# Designing a minibinder against an archaeal YhbY family RNA-binding protein

Target, the YhbY family protein: MLPVLRSRAMLLEPAVRIGKNGLTPAVIREIDALLDKRKLVKIKLLKSSMETAEKQQLITAAAKETGALLVQSAGMTFALYREAPGPRPK

Starting binder, 92 residues: SKKKRRKARTEFLSDMAELQQIHKIVNERLAKLRAKRAAVEEGGDKWEDLSDQIEDATADRKNVKENMKELIQLYIAKMKKLAEAEDDDDDD

The two are predicted to dock like this:
């Protein structure tokens, strides 16, 4: 499963770009909506926005805030996967 | 069971075929990026941006190959686990 998801992410165009304002609530809501629609979403960090340690913190926060699995992180892009939420937990 | 092994094999072959297609697409992307870079002035902003994209595509190609290897290892482990379950009626 994960090797297939990582490989699929390579073909995706970034659906969300995160600029100088970082991971705002509006950006989180956008990612959340896209994950509901697509399950697998690629995000691009604009090169002027952050250093390496800040980048890793942002990626971790994005995965946590959306409840998504970090599938891939490469350069200034990363991909999140979230299975469509079921209507009921068991 | 024979049904579970057949399902696992079918899923693996389908997944591997997809990764092979992705590898082909990434190679084609890399070729296109190199052609674009050859058409612009070396050292300019556009040349540097294309060079960054080429580096990313090269890493993607390497990573797809690594993903193929991982997929093979996952398949081998799954088939071993299925064989053990068929031989094991009671592990206590």

The starting binder lays two helices against a helix near the target's N terminus. From binder helix 1, Asp15, Glu18, Leu19, Ile22 and Ile25 cover target Val4, Ser7, Arg8 and Leu11. From binder helix 2, Asp60, Val64, Asn67, Glu70 and Leu74 meet target Pro3, Arg6, Ser7 and Met10.

Every structure and binding outcome here comes from computation rather than experiment. Each variant is made from, and compared with, the best design so far, called the parent.

## 1. R61Q/V64L

What does R61Q/V64L, in binder helix 2, do to the starting design?

Result: The variant ranks higher and becomes the parent. Binder Val64 touches only target Met10, whereas the longer leucine also reaches target Ser7. Position 61 has no lasting target contact as either residue. The added reach is a plausible cause, though the substitutions are not tested separately.

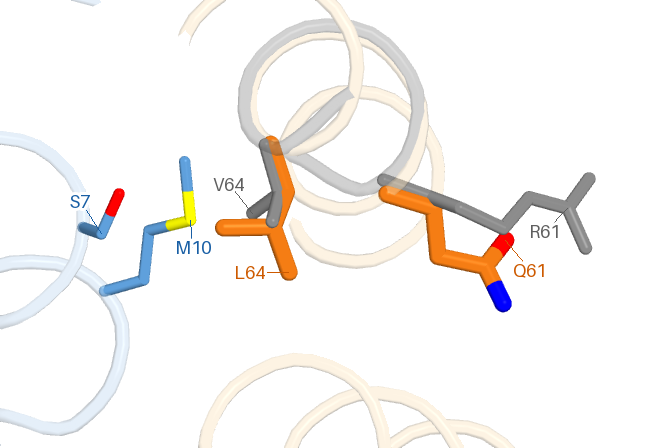
V64L and R61Q beside target Ser7 and Met10, with old side chains gray, new ones orange and target residues blue. Only one of the repeated predictions is pictured each time, with dashes for its possible hydrogen bonds; the discussion ignores those that don't recur across predictions.

## 2. K2L/E11Q/K81R

How does K2L/E11Q/K81R compare with this parent?

Result: It ranks about the same, and the parent stays. None of these binder positions steadily touches the target before or after substitution, which fits the unchanged prediction.

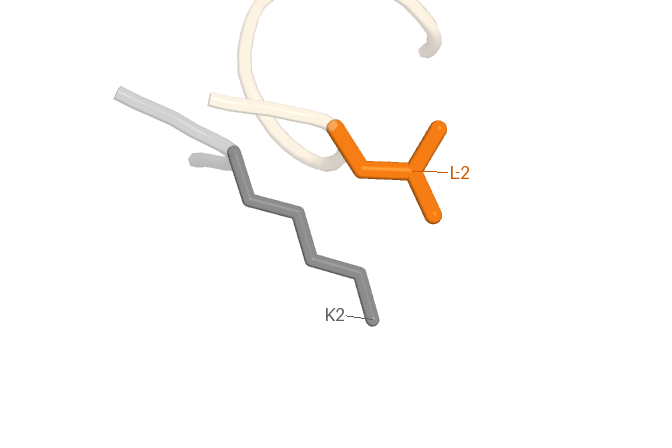
K2L, with no target residue close enough to draw.

## 3. K32R/D45E

What follows from K32R/D45E, one substitution in each binder helix?

Result: Predicted affinity is essentially unchanged, and neither substitution is kept. Both preserve charge, and neither the old nor the new side chains engage the target consistently.

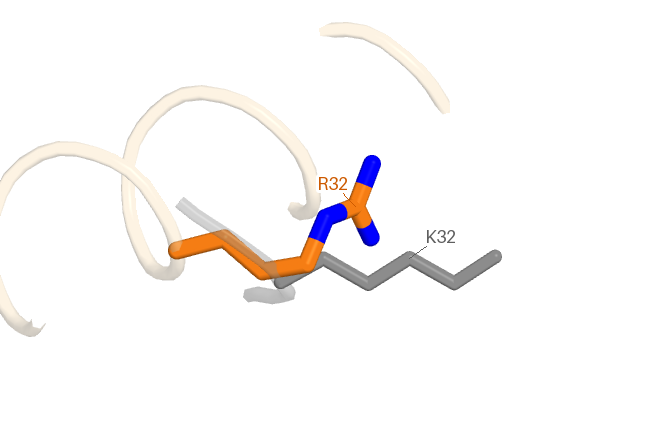
K32R, with no target residue in drawing range.

## 4. L64V/E70Y

How does L64V/E70Y affect predicted binding?

Result: It is predicted to weaken binding greatly and is dropped. Binder Val64 keeps target Met10 but gives up Ser7. Binder Tyr70 still rests on target Pro3, but the neutral ring cannot replace glutamate's salt bridge to target Arg6, which also loses its hydrogen bond from binder Asn67. Either substitution, or both, could be responsible.

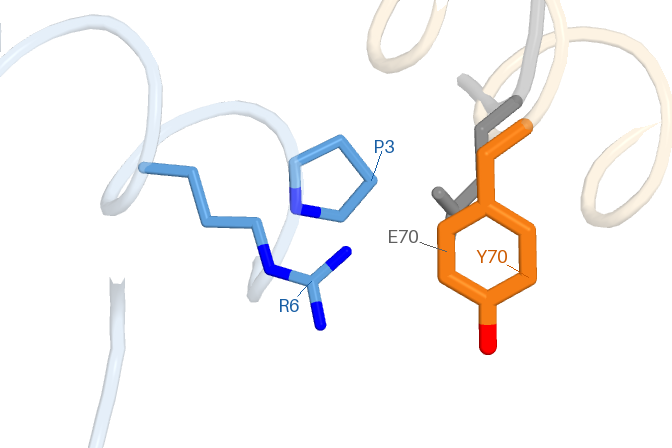
E70Y beside target Pro3 and Arg6.

## 5. L19I/I25F/L74K

Where does L19I/I25F/L74K rank?

Result: It ranks lower, so the parent stands. Binder Ile19 adds target Pro3 to the existing Val4 and Ser7 contacts, and binder Phe25 stays on target Leu11. Binder Leu74 sits against target Pro3, while lysine only grazes target Leu2 and Pro3. A charged side chain may cover the nonpolar proline ring less well, though that effect is not isolated.

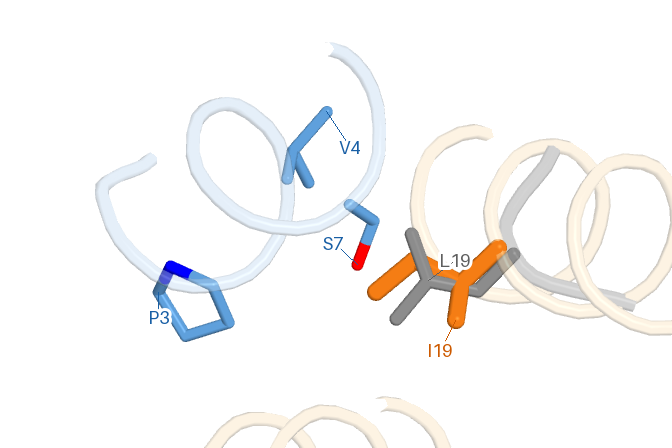
L19I with target Pro3, Val4 and Ser7.

## 6. I22W/R29M/N63I

What happens with I22W/R29M/N63I?

Result: The variant comes out far behind in the prediction, with no reliable placement on the target, and is discarded. In the parent, Ile22 nestles among target Ser7, Arg8 and Leu11. Binder Arg29 hydrogen-bonds to the backbone of target Met10, a residue that binder Asn63 brushes. Tryptophan may be too bulky for isoleucine's place, but the other substitutions could contribute.

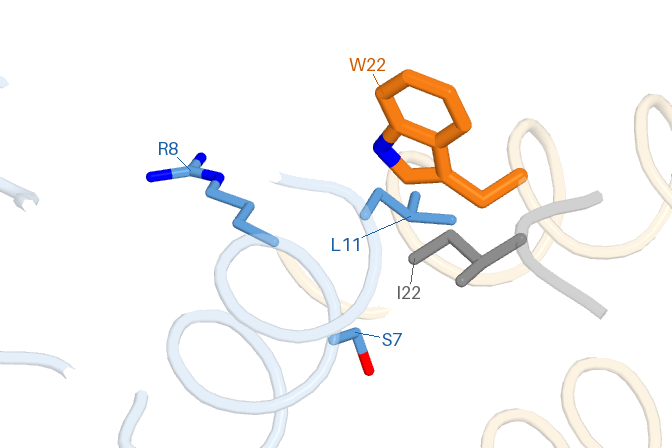
I22W with target Ser7, Arg8 and Leu11.

## 7. E18F/I22M

How does E18F/I22M, on neighboring turns of binder helix 1, fare?

Result: Predicted affinity falls sharply, and the parent remains. No trustworthy complex emerges, so the new contacts are unknown. Phenylalanine cannot form binder Glu18's salt bridge to target Arg8, and methionine replaces the branched binder Ile22 lying against that same arginine. Disturbing both partners may explain the loss.

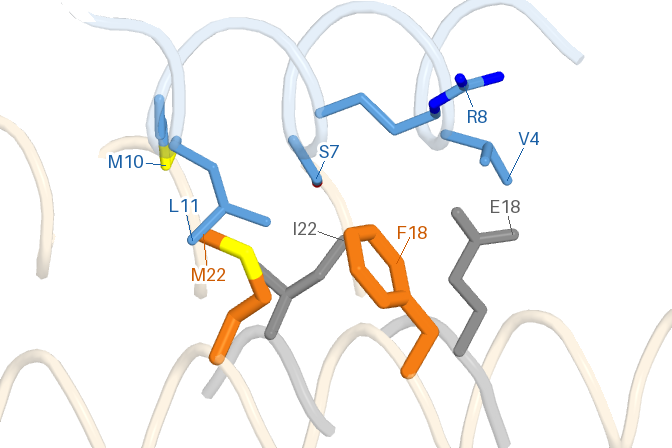
I22M and E18F with target Val4, Ser7, Arg8, Met10 and Leu11.

## 8. D15E/L64R

What is the effect of lengthening two side chains through D15E/L64R?

Result: The variant ranks about level and is not adopted. Binder Glu15 touches target Val4 as aspartate does, while binder Arg64 keeps target Met10 but loses Ser7. Binder Glu18 no longer packs against target Arg8, and binder Asn67 loses its bond to target Arg6. New contacts may compensate: binder Asp52 forms a salt bridge with target Lys44, and binder Asp56 meets target Thr77 and hydrogen-bonds to the Met76 backbone.

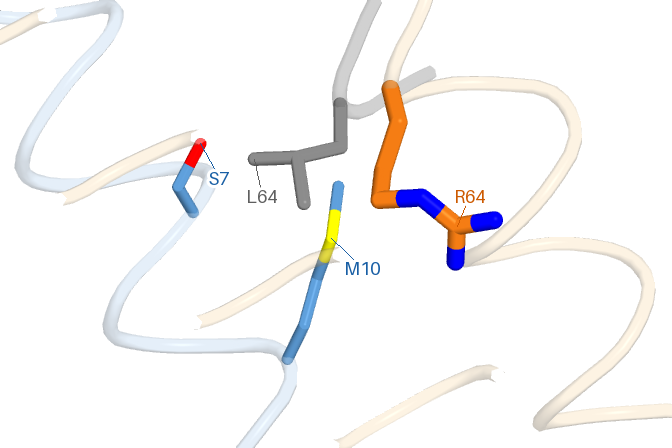
L64R beside target Ser7 and Met10.

## 9. K2L/E70T/E84A

What does the prediction make of K2L/E70T/E84A?

Result: The ranking hardly moves, and the parent is retained. Binder positions 2 and 84 stay off the interface. Binder Thr70 keeps target Pro3, but target Arg6 loses both the salt bridge and the hydrogen bond from binder Asn67. These links appear dispensable here, suggesting that their loss alone does not explain variant 4.

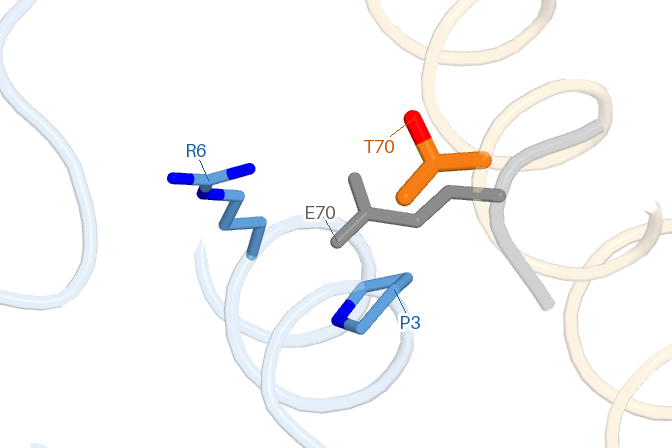
E70T beside target Pro3 and Arg6.

## 10. D15E/L19V/V26D

How does D15E/L19V/V26D compare with the parent?

Result: It ranks far lower and is set aside. Binder Glu15 keeps target Val4, binder Val19 keeps target Val4 and Ser7, and binder Asn67 and Leu71 even gain contacts with target Pro3. Binder Asp26 loses valine's light touch on target Met10 and Leu11. The contacts do not explain so large a drop, though a charge near those nonpolar residues may be costly.

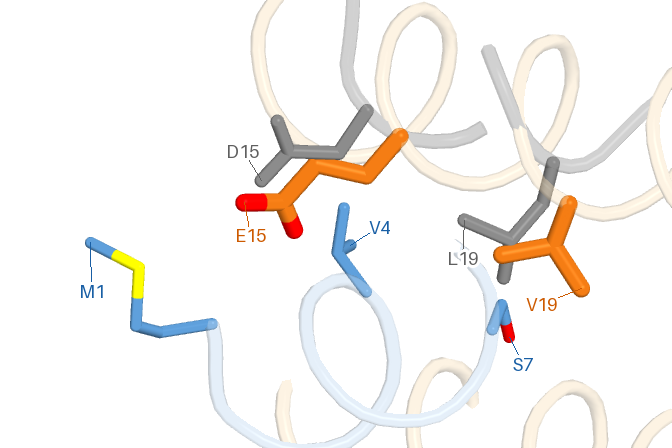
L19V and D15E with target Met1, Val4 and Ser7.

## 11. E70A/L71K

What comes of the adjacent substitutions E70A/L71K?

Result: They are predicted to weaken binding severely, leaving no dependable pose, and are not kept. Parent Glu70 contacts target Pro3 and Arg6, while parent Leu71 skims target Pro3 and Val4. Since variant 9 tolerates losing the salt bridge, likelier causes are lysine's charge beside this nonpolar patch or alanine's smaller packing surface.

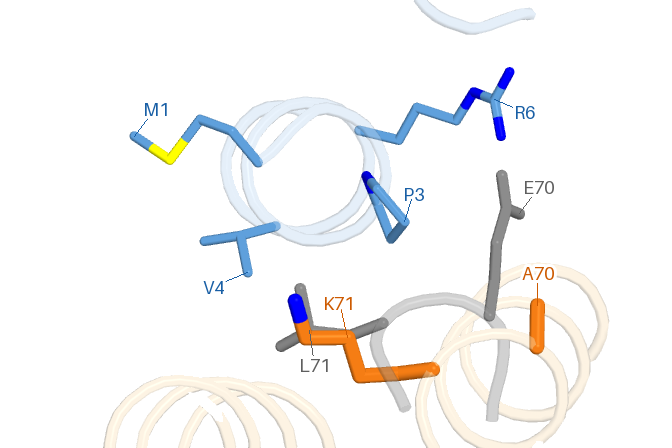
E70A and L71K with target Met1, Pro3, Val4 and Arg6.

## 12. E18I/L19S/I25V

How does predicted affinity respond to E18I/L19S/I25V?

Result: It falls steeply, the binder cannot be placed with confidence, and the parent stays. The substitutions remove the acidic partner of target Arg8 and shrink the side chains covering target Val4, Ser7 and Leu11. The combined loss of charge pairing and nonpolar surface probably undermines binder helix 1's hold.

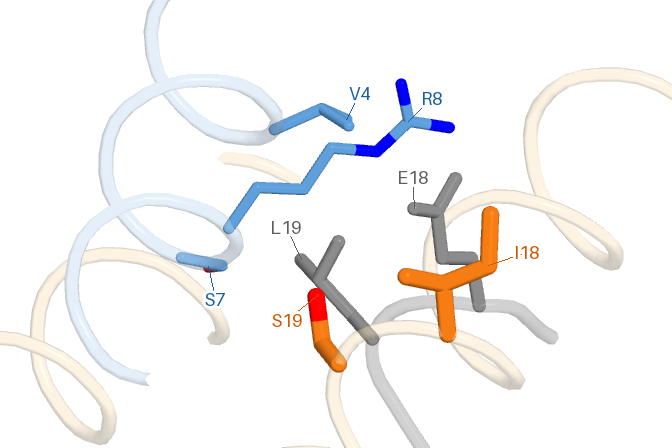
L19S and E18I with target Val4, Ser7 and Arg8.

## 13. L19I/R29E

Where does L19I/R29E land?

Result: It roughly ties with the parent and is not carried forward. Binder Ile19 again adds target Pro3, which binder Leu71 now also packs against. Binder Glu29 loses arginine's hydrogen bond to the target Met10 backbone. Unless opposing effects cancel, both substitutions are tolerated, pointing to I25F or L74K as the trouble in variant 5.

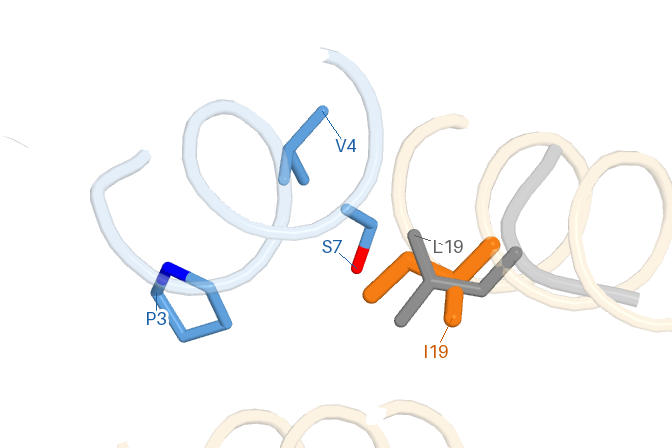
L19I beside target Pro3, Val4 and Ser7.

## 14. L13E/A59G/L64M

What does L13E/A59G/L64M do to the ranking?

Result: The variant ranks far higher and becomes the parent. Binder Met64 touches target Ser7 and Met10, as leucine does. Binder Gly59 newly grazes target Ala74, and binder position 13 remains outside the interface.

Elsewhere, binder Val26 settles against target Met10, binder Asp52 forms a salt bridge with target Lys44, and binder Asp56 hydrogen-bonds to the target Met76 backbone. Binder Asn67 loses its bond to target Arg6. Flexible methionine and tiny glycine may let helix 2 lie closer to the target's strands and loop, but no single substitution can be credited.

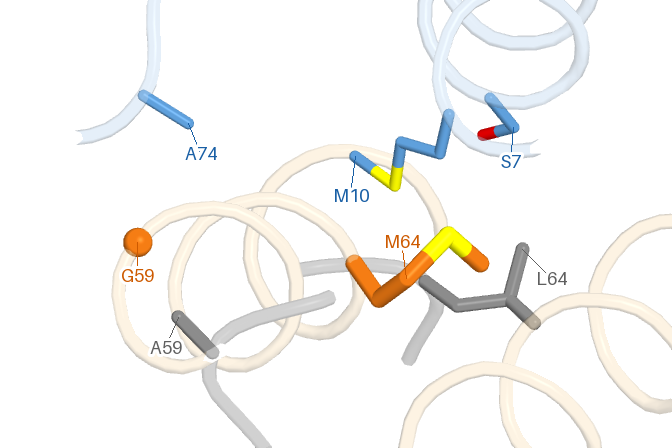
L64M and A59G with target Ser7, Met10 and Ala74.

## 15. L19K/N63S

How does L19K/N63S fare against this parent?

Result: It comes out far behind in the prediction, without a credible pose, and is dropped. Parent Leu19 covers target Val4 and Ser7, while parent Asn63 lies against target Gln72 and hydrogen-bonds to the Ser73 backbone. Lysine would bring charge to the valine, and serine may be too short to reach the strand.

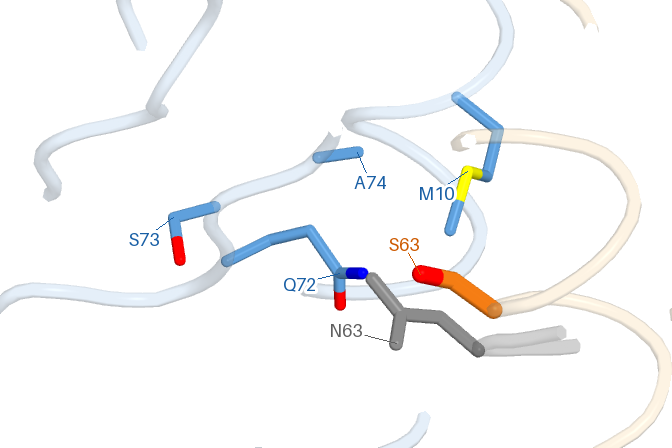
N63S with target Met10, Gln72, Ser73 and Ala74.

## 16. I22Q/N67Q

What happens when I22Q/N67Q introduces two glutamines?

Result: Predicted affinity falls greatly, no convincing complex forms, and the parent holds. Binder Asn67 lies against target Pro3 and Arg6 and hydrogen-bonds to target Ser7 and Gln72, linking helix and strand. An extra methylene could misplace its amide, while binder Gln22 would put a polar group where isoleucine covers target Leu11. Their separate costs are unknown.

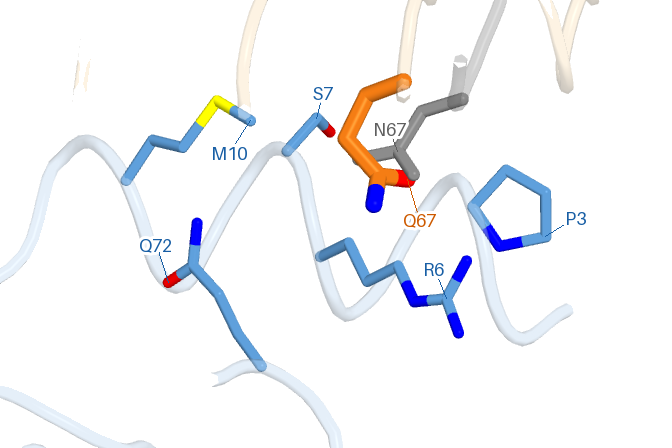
N67Q with target Pro3, Arg6, Ser7, Met10 and Gln72.

## 17. I22V/R29Y/E55V

How does I22V/R29Y/E55V rank?

Result: It ranks lower and is not kept. Binder Val22 retains target Ser7 and Leu11 but trades Arg8 for Met10. Binder Tyr29 loses a faint contact with target Met10, and binder position 55 still just brushes target Gly75. Binder Leu19 gains target Pro3, and binder Asp60 pairs with target Lys42, yet these gains may not offset valine's shorter reach.

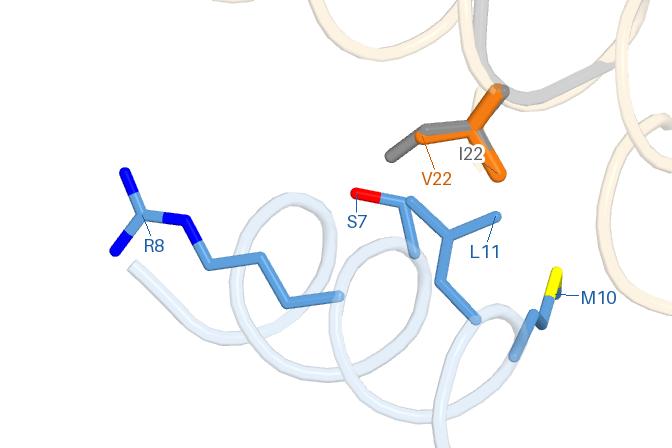
I22V with target Ser7, Arg8, Met10 and Leu11.

## 18. L19T/R29F/D56Q

What is predicted for L19T/R29F/D56Q?

Result: It is predicted to weaken binding substantially, so the parent stays. Binder Gln56 loses aspartate's salt bridge to target Lys44, backbone hydrogen bond to Met76 and packing on Thr77. Binder Thr19 only skims target Val4 and Ser7, and binder Phe29 makes no steady contact. Other packing shifts, and binder Asp52 also loses its salt bridge. Both the helical patch and the strand region appear to loosen.

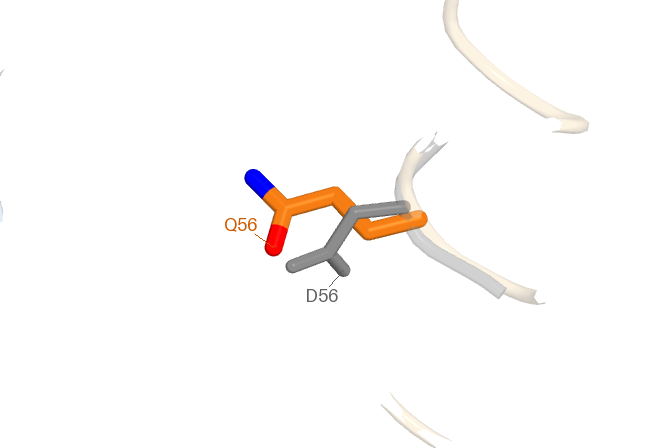
D56Q, with the old binder laid onto the new pose and no target residue near enough to draw.

## 19. I22K/D52Q

What follows from I22K/D52Q?

Result: The variant ranks far lower and is discarded. Binder Lys22 still touches target Ser7, Arg8 and Leu11, but brings positive charge beside the arginine. Binder Gln52 contacts target Met76 instead of pairing with Lys44. Binder Glu18 loses its packing on target Arg8, and binder Asn67 its bond to target Ser7. Poorer charge matching at either site is a reasonable explanation.

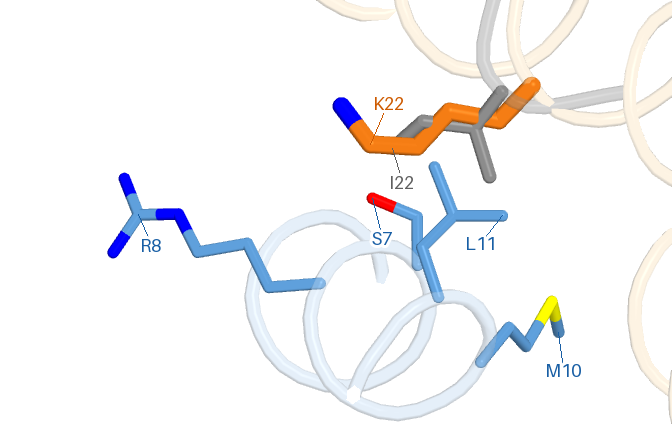
I22K with target Ser7, Arg8, Met10 and Leu11.

## The resulting design

Variant 14 is the overall best and ranks far higher than the start, from which it differs by L13E/A59G/R61Q/V64M. Its interface is predicted with confidence.

Final sequence: SKKKRRKARTEFESDMAELQQIHKIVNERLAKLRAKRAAVEEGGDKWEDLSDQIEDATGDQKNMKENMKELIQLYIAKMKKLAEAEDDDDDD

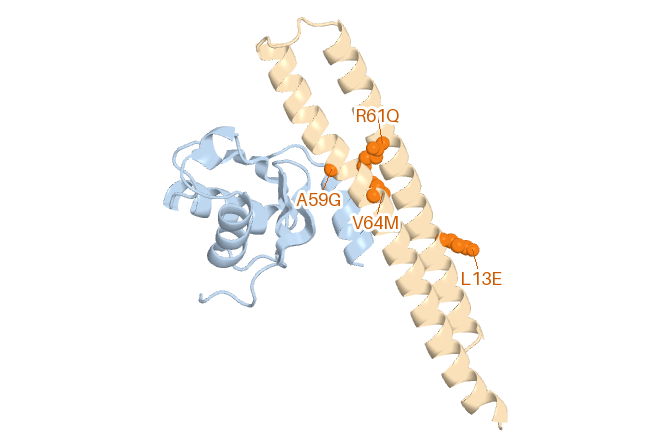
The whole final complex, with the target pale blue, the binder pale orange and side chains that differ from the start as orange spheres.

## What this target wants from a binder

Because every variant combines substitutions, preferences at single positions are inferences. Along the target helix, the predictions favor nonpolar cover: leucine or isoleucine at binder position 19 over target Val4, binder Ile22 and Ile25 over target Leu11, binder Val26 on target Met10, and binder Leu74 on target Pro3. At binder position 64 they favor something longer than valine, with methionine, accompanied by Gly59, in the best design.

Around that core, they favor acidic partners for the target's positive charges: binder Glu18 for target Arg8, and binder Asp52 and Asp56 for target Lys44. The short amides of binder Asn63 and Asn67 supply hydrogen bonds to target Ser7, Gln72 and the Ser73 backbone. The salt bridge from binder Glu70 to target Arg6 appears optional.

The predictions disfavor variants that replace binder Ile22, put small or polar residues at position 19, add charge at 26, 71 or 74, or remove the acids at 18, 52 or 56.